Client: The target is the chemoreceptor glutamine deamidase CheD from an unclassified Rheinheimera: MMSSAPSDRDFANTAWSRPGKLYLQPGELYVGAGYPLIQTLLGSCVAVCASHSVSGHLAICHLVLPGGQGKVAADYRFANHSLPVLYRAVTQLAPAQHWQWRLFGGASISGERDYFAVGQQNLAAVAAFASKHQIRFCHSDTGGQQGRIIQLRQDGSFSLQYCGPSI

The starting nanobody is: QVQLQESGGGLVQPGGSLRLSCAASGSITDVLQYGWYRQAPGKQREQVATIFLNGRTVYADSVKGRFTISRDNAKNTVYLQMNSLKPEDTAVYYCNALVEGEDDTIDFSWGQGTQVTVSS

Modelled complex:
Amino acid sequence: MMSSAPSDRDFANTAWSRPGKLYLQPGELYVGAGYPLIQTLLGSCVAVCASHSVSGHLAICHLVLPGGQGKVAADYRFANHSLPVLYRAVTQLAPAQHWQWRLFGGASISGERDYFAVGQQNLAAVAAFASKHQIRFCHSDTGGQQGRIIQLRQDGSFSLQYCGPSI
Amino acid sequence: QVQLQESGGGLVQPGGSLRLSCAASGSITDVLQYGWYRQAPGKQREQVATIFLNGRTVYADSVKGRFTISRDNAKNTVYLQMNSLKPEDTAVYYCNALVEGEDDTIDFSWGQGTQVTVSS
Repeated sequence: MMSSAPSDRDFANTAWSRPGKLYLQPGELYVGAGYPLIQTLLGSCVAVCASHSVSGHLAICHLVLPGGQGKVAADYRFANHSLPVLYRAVTQLAPAQHWQWRLFGGASISGERDYFAVGQQNLAAVAAFASKHQIRFCHSDTGGQQGRIIQLRQDGSFSLQYCGPSI
Repeated sequence: QVQLQESGGGLVQPGGSLRLSCAASGSITDVLQYGWYRQAPGKQREQVATIFLNGRTVYADSVKGRFTISRDNAKNTVYLQMNSLKPEDTAVYYCNALVEGEDDTIDFSWGQGTQVTVSS
């Protein structure tokens, strides 16, 4: 009597749309396998990325400043808070060396003589963390004077576009 | 260890509404991120919605405007309000969470899922 799976036929042409693009904002951290594409815009900010293509997991944080004291800044703007959390989340899923690590950003947007050197400070904080945990970046695109738009994909591929020195 | 328990699934007619809940229990300082995922028979699991610690939300295009993710931090619970349901929303819905524990542990956990069936 009953049709065995009318819902299967009813959905033959309805795409379960794949999750859309995630736009990761400054001070955010994401770990998951739910977005085939993650995009973020970087000036002096730094993105630390890890991909585990076997599971389709991506882990990414968008760092704004190298260090902060307040726990009220639980939006992960600070490298000294975000990097340990990112690392622990990654290693919960697989050993750190099974991930492909990538580093982007850290431009000097205000010109050649940036006495606050926020981009360089962010990169130095990441380098210290990576040395401590023996993280080797398989790709780095850092420094310079232009902003960056990066896109990361679940298969571990990425794309990079430089953007003008606008604020 | 952190455990996630979904509830609120069921059978509903097209155009109807359901509200899913997912409660996190265990040693929890903060839940850094919640997600709702779904998986229909023969299809890959897909993320439907994400809510970050600061309350910002992101949705799959297929549910935008119909589904709302929210969180109650006092109860360590995430919700998915599903309105204007369609037969193509039929799936097992899973929550997951990235949790910071009281001893600085990080736990990336999944619930066991709850069935949602939209049928006339």

Where does it sit?

Consultant: Numbering each chain sequentially, CDR1 and CDR2 meet the target around L22 to V31, Y35, A74 and Y76. Framework residues touch target G34 and Y35, while CDR3 reaches the helix bearing V85 to L93. All structures and binding effects here come from computation, not experiment.

Client: What does N54D do in CDR2?

Consultant: Predicted affinity is much lower. Binder N54 only grazes target E28, and the variant has no reliable pose. Repulsion between two neighboring carboxylates is a plausible cause.

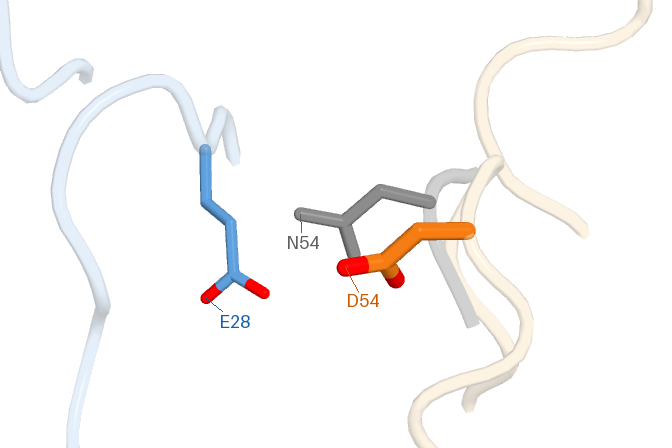
N54D near target E28, with the old side chain gray, the new one orange and the target's residues blue. These views use one predicted model apiece and draw its polar contacts as dashes; the discussion ignores those that don't recur across predictions.

Client: And R56K, in the same loop?

Consultant: It is predicted to be strongly deleterious. Binder R56 hydrogen-bonds to the target's Y23 backbone, lies against Q25 and forms a salt bridge with E28. Lysine keeps the charge but yields no dependable pose, suggesting that arginine's reach and multiple hydrogen-bond donors matter.

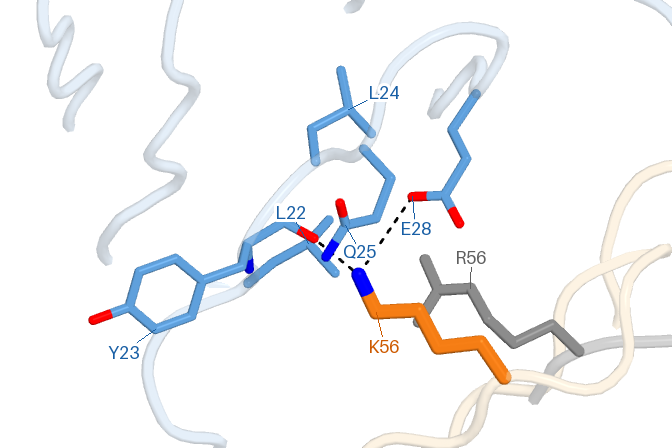
R56K beside target Y23, Q25 and E28.

Client: What about L98I+E100R in CDR3?

Consultant: The pair is predicted to destabilize the complex greatly. Binder L98 rests on target V31, while E100 has no consistent partner. The variant cannot be placed with confidence, and the effects of altered branching and reversed charge cannot be separated.

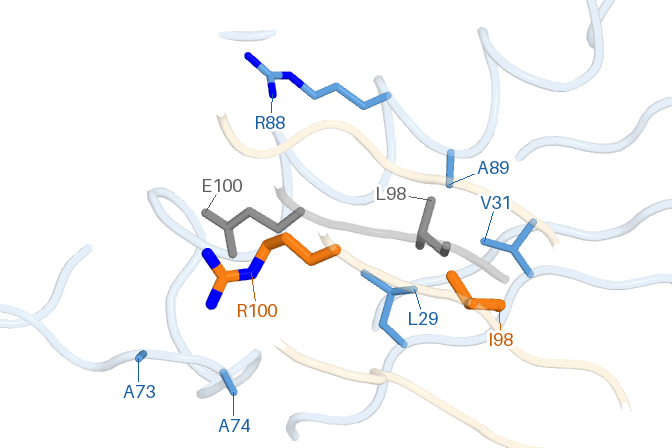
L98I+E100R, with target L29, V31, A74 and R88.

Client: How does D107F fare in CDR3?

Consultant: It is predicted to be neutral. Binder D107 brushes target Q92, and phenylalanine finds no lasting contact, so the ring apparently adds nothing. The starting design stays.

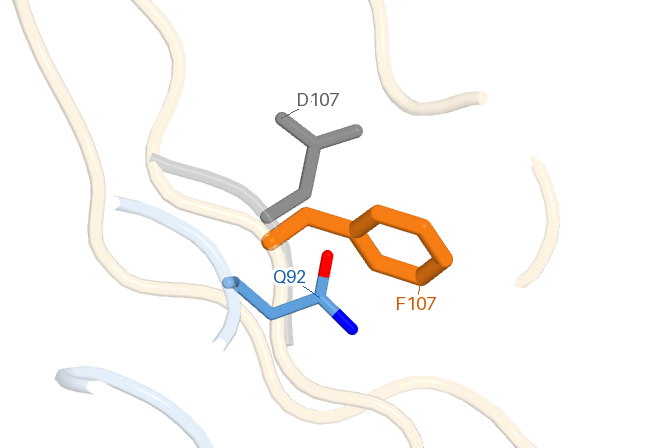
D107F near target Q92.

Client: What happens with L32P+D107V?

Consultant: Predicted affinity is higher, making this the best design so far. In CDR1, proline keeps leucine's contact with target Y76 and adds L29, while V107 still only skims Q92.

The pose moves: binder D30 now meets target A74 and Y76, and binder F108 reaches G32, though some contacts with target Y30, G34 and Y35 disappear. Proline may steady the loop, but neither substitution is assessed alone.

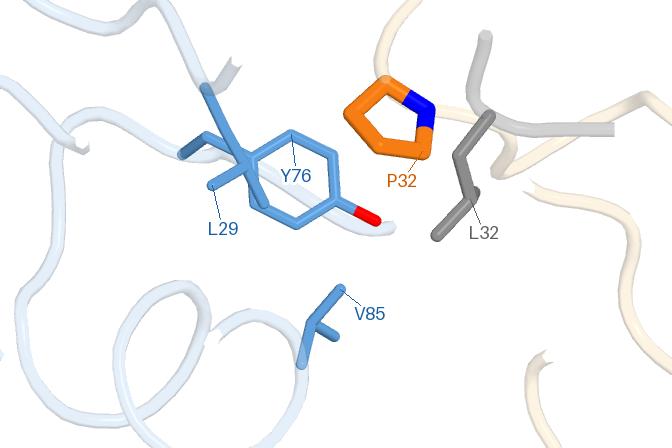
L32P with target L29, Y76 and V85.

Client: On that background, D30S+V58D?

Consultant: This is computed to be favorable, and both are carried forward. In CDR2, D58 retains valine's contact with target L22 and adds packing and a hydrogen bond to Y35. In CDR1, S30 loosens aspartate's hold on target A74 and Y76. The new bond to the tyrosine could explain the gain, but the credit belongs to the pair.

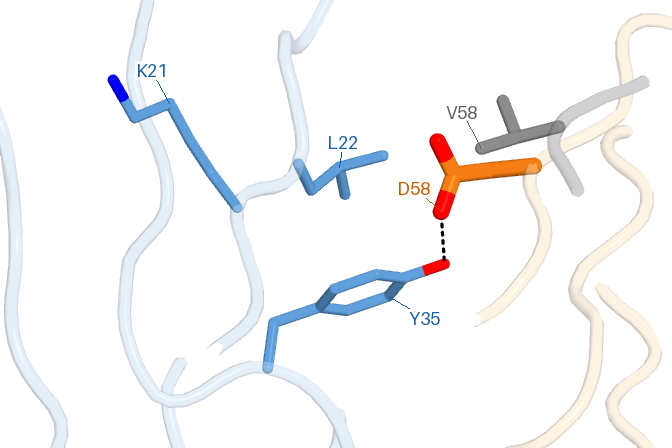
V58D with target K21, L22 and Y35.

Client: What does F52R do in CDR2?

Consultant: It is predicted to destabilize the complex severely. Binder F52 lies across target L22, E28 and Y30. Arginine forms a salt bridge with E28 but leaves the other two, the pose shifts, and binder D58 loses its hydrogen bond to Y35. An ion pair seems a poor exchange for that nonpolar packing.

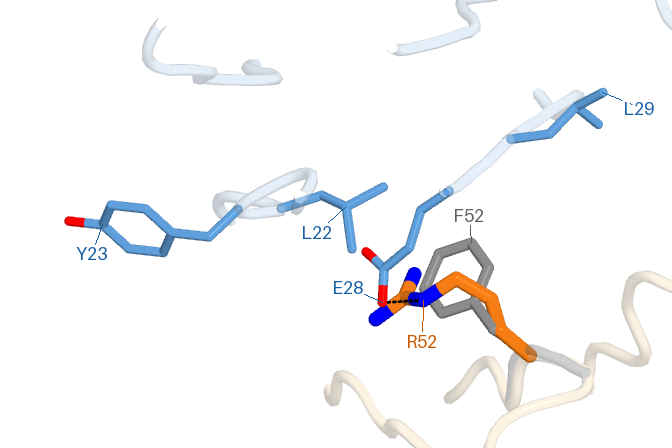
F52R with target L22, Y23, E28 and L29, the old binder overlaid on the new pose.

Client: And I106W in CDR3?

Consultant: Predicted affinity is essentially unchanged, so isoleucine stays. Binder I106 nestles against V85, R88 and A89 on the target helix. Tryptophan gives up A89 while a few contacts appear elsewhere, perhaps balancing the loss.

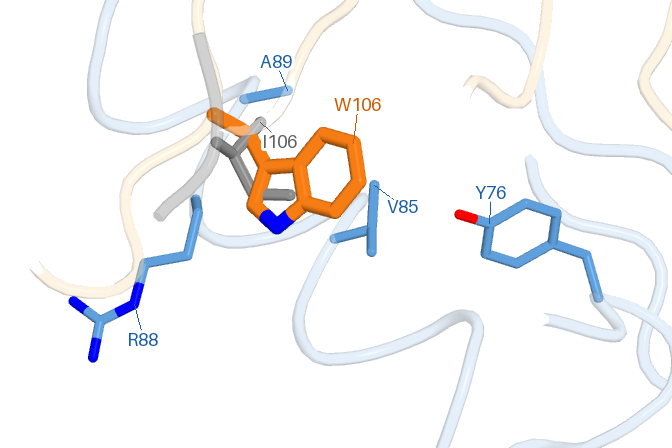
I106W with target V85, R88 and A89.

Client: What about T29Y in CDR1?

Consultant: It is predicted to be beneficial and joins the best design so far. Binder T29 has no stable partner, whereas tyrosine hydrogen-bonds to the backbone of target K71 and A74 and leans on both, plus H81. Binder P32 and L98 also pick up target L29. The longer side chain probably bridges a gap that threonine cannot.

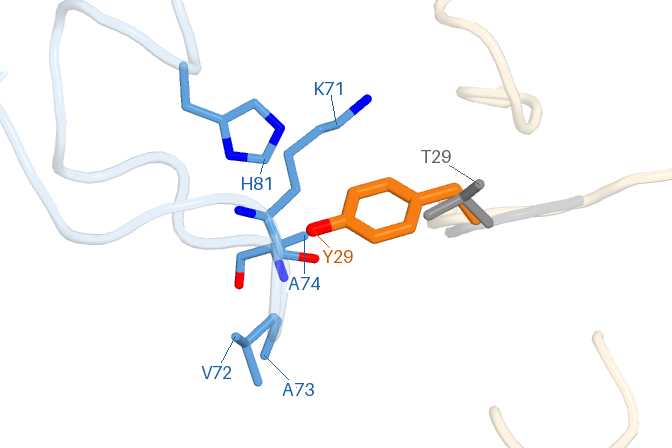
T29Y with target K71, V72, A73, A74 and H81.

Client: How does F108E fare in CDR3?

Consultant: It is computed to be highly unfavorable. Binder F108 covers target V31, G32 and L93, and its backbone hydrogen-bonds to Q92. Glutamate replaces all that with a hydrogen bond to H57. This largely hydrophobic patch likely suits a ring far better than a charge.

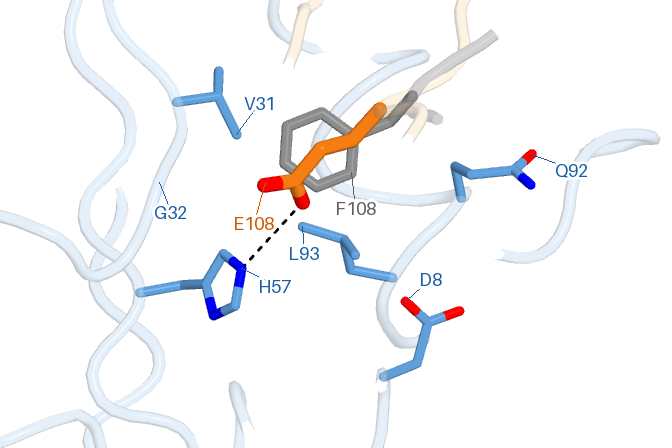
F108E with target V31, G32, H57, Q92 and L93.

Client: Back in CDR2, R56L?

Consultant: Predicted affinity is far lower, and no trustworthy pose emerges. Leucine's side chain can offer neither arginine's hydrogen bond to the target Y23 backbone nor its salt bridge with E28, which may be why.

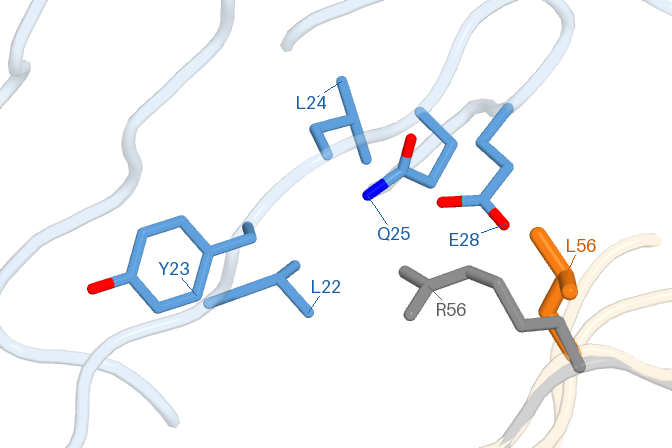
R56L with target Y23, Q25 and E28, the variant overlaid on the earlier design's pose.

Client: And R56Y?

Consultant: This is predicted to be strongly deleterious. Tyrosine preserves the hydrogen bond to target Y23 and the packing on Q25 and E28, but the salt bridge goes, as do distant contacts with target L29 and G32. Taken with lysine and leucine, this implies that the site needs arginine's charge and geometry together.

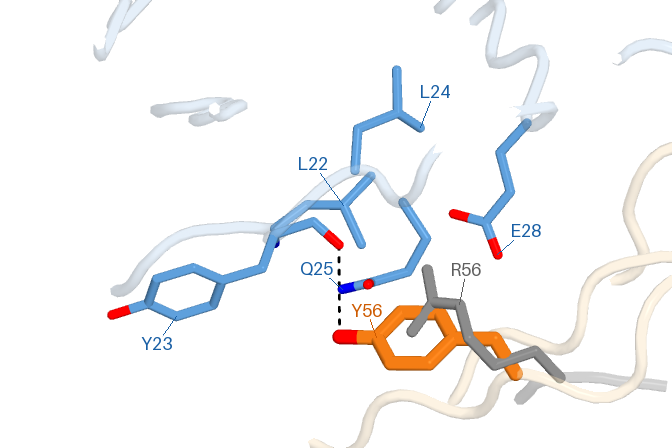
R56Y with target Y23, Q25 and E28.

Client: What does E100Q do in CDR3?

Consultant: It is computed to be neutral, and glutamate remains. In the best design so far, binder E100 forms a salt bridge with target K71, hydrogen-bonds to Y76 and H81, and touches V85. Glutamine keeps only Y76 and V85, so the charge appears dispensable.

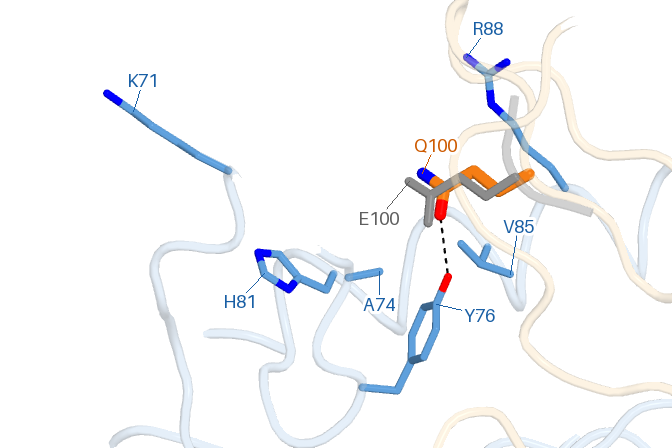
E100Q with target K71, Y76, H81 and V85.

Client: What about I106V?

Consultant: It is predicted to stabilize the complex and is kept. Valine touches the same target residues as isoleucine: V85, R88 and A89. Elsewhere, binder Y29 gains a hydrogen bond to the target V72 backbone, and binder A60 meets R18. The local contacts do not explain the gain, though a smaller side chain may let the binder settle differently.

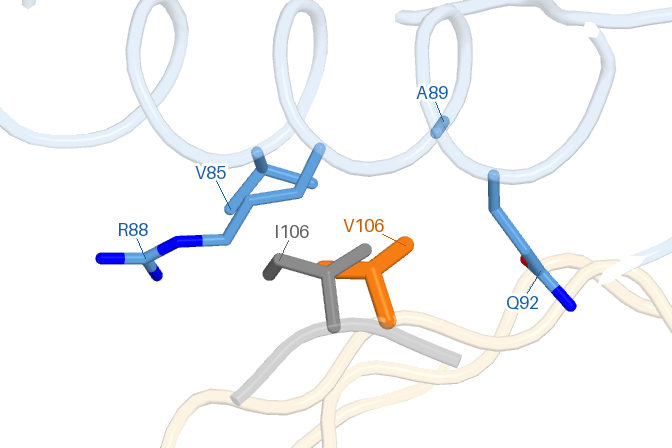
I106V with target V85, R88, A89 and Q92.

Client: And T50K in CDR2?

Consultant: Predicted affinity is lower, so threonine stays. Binder T50 hydrogen-bonds to target Y35. Lysine lies against Y30 and Y35 without that bond, and binder Y37 and Q47 lose touch with target G34. The longer chain may crowd this spot.

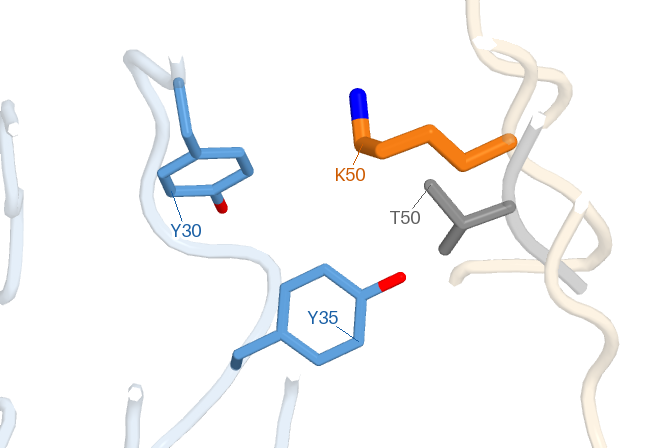
T50K with target Y30 and Y35.

Client: Which design comes out best overall?

Consultant: The one carrying T29Y+D30S+L32P+V58D+I106V+D107V. Its predicted affinity is far higher than the starting design's, and its interface is modelled with confidence.

Its sequence is: QVQLQESGGGLVQPGGSLRLSCAASGSIYSVPQYGWYRQAPGKQREQVATIFLNGRTDYADSVKGRFTISRDNAKNTVYLQMNSLKPEDTAVYYCNALVEGEDDTVVFSWGQGTQVTVSS

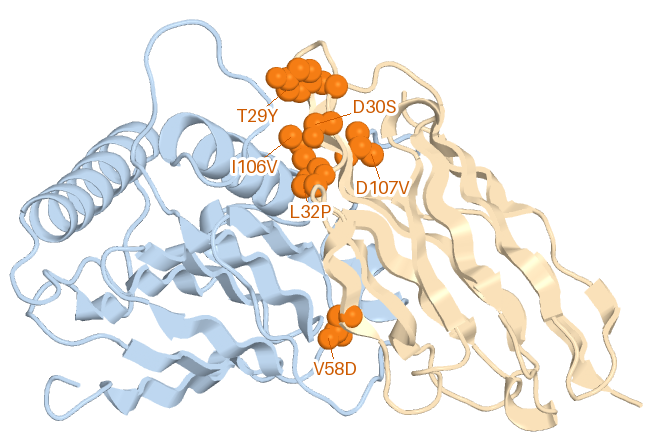
The whole final complex, with the target pale blue, the binder pale orange and side chains that differ from the start as orange spheres.

Client: So what does this target want from a binder?

Consultant: The predictions favor arginine at binder position 56, facing target Y23 and E28, and phenylalanines at 52 and 108, covering the nonpolar surfaces around target L22 and V31. They favor tyrosine at 29 to reach the target's V72 to A74 loop, compact valine at 106 against the helix, and threonine at 50 to hydrogen-bond with target Y35. Binder P32 and D58 fit well too, although each is supported only as part of a pair.

They argue against replacing binder R56, putting charges at 52 or 108, placing aspartate at 54 near target E28, using lysine at 50, or combining L98I+E100R. Large aromatics at 106 or 107 bring no predicted gain.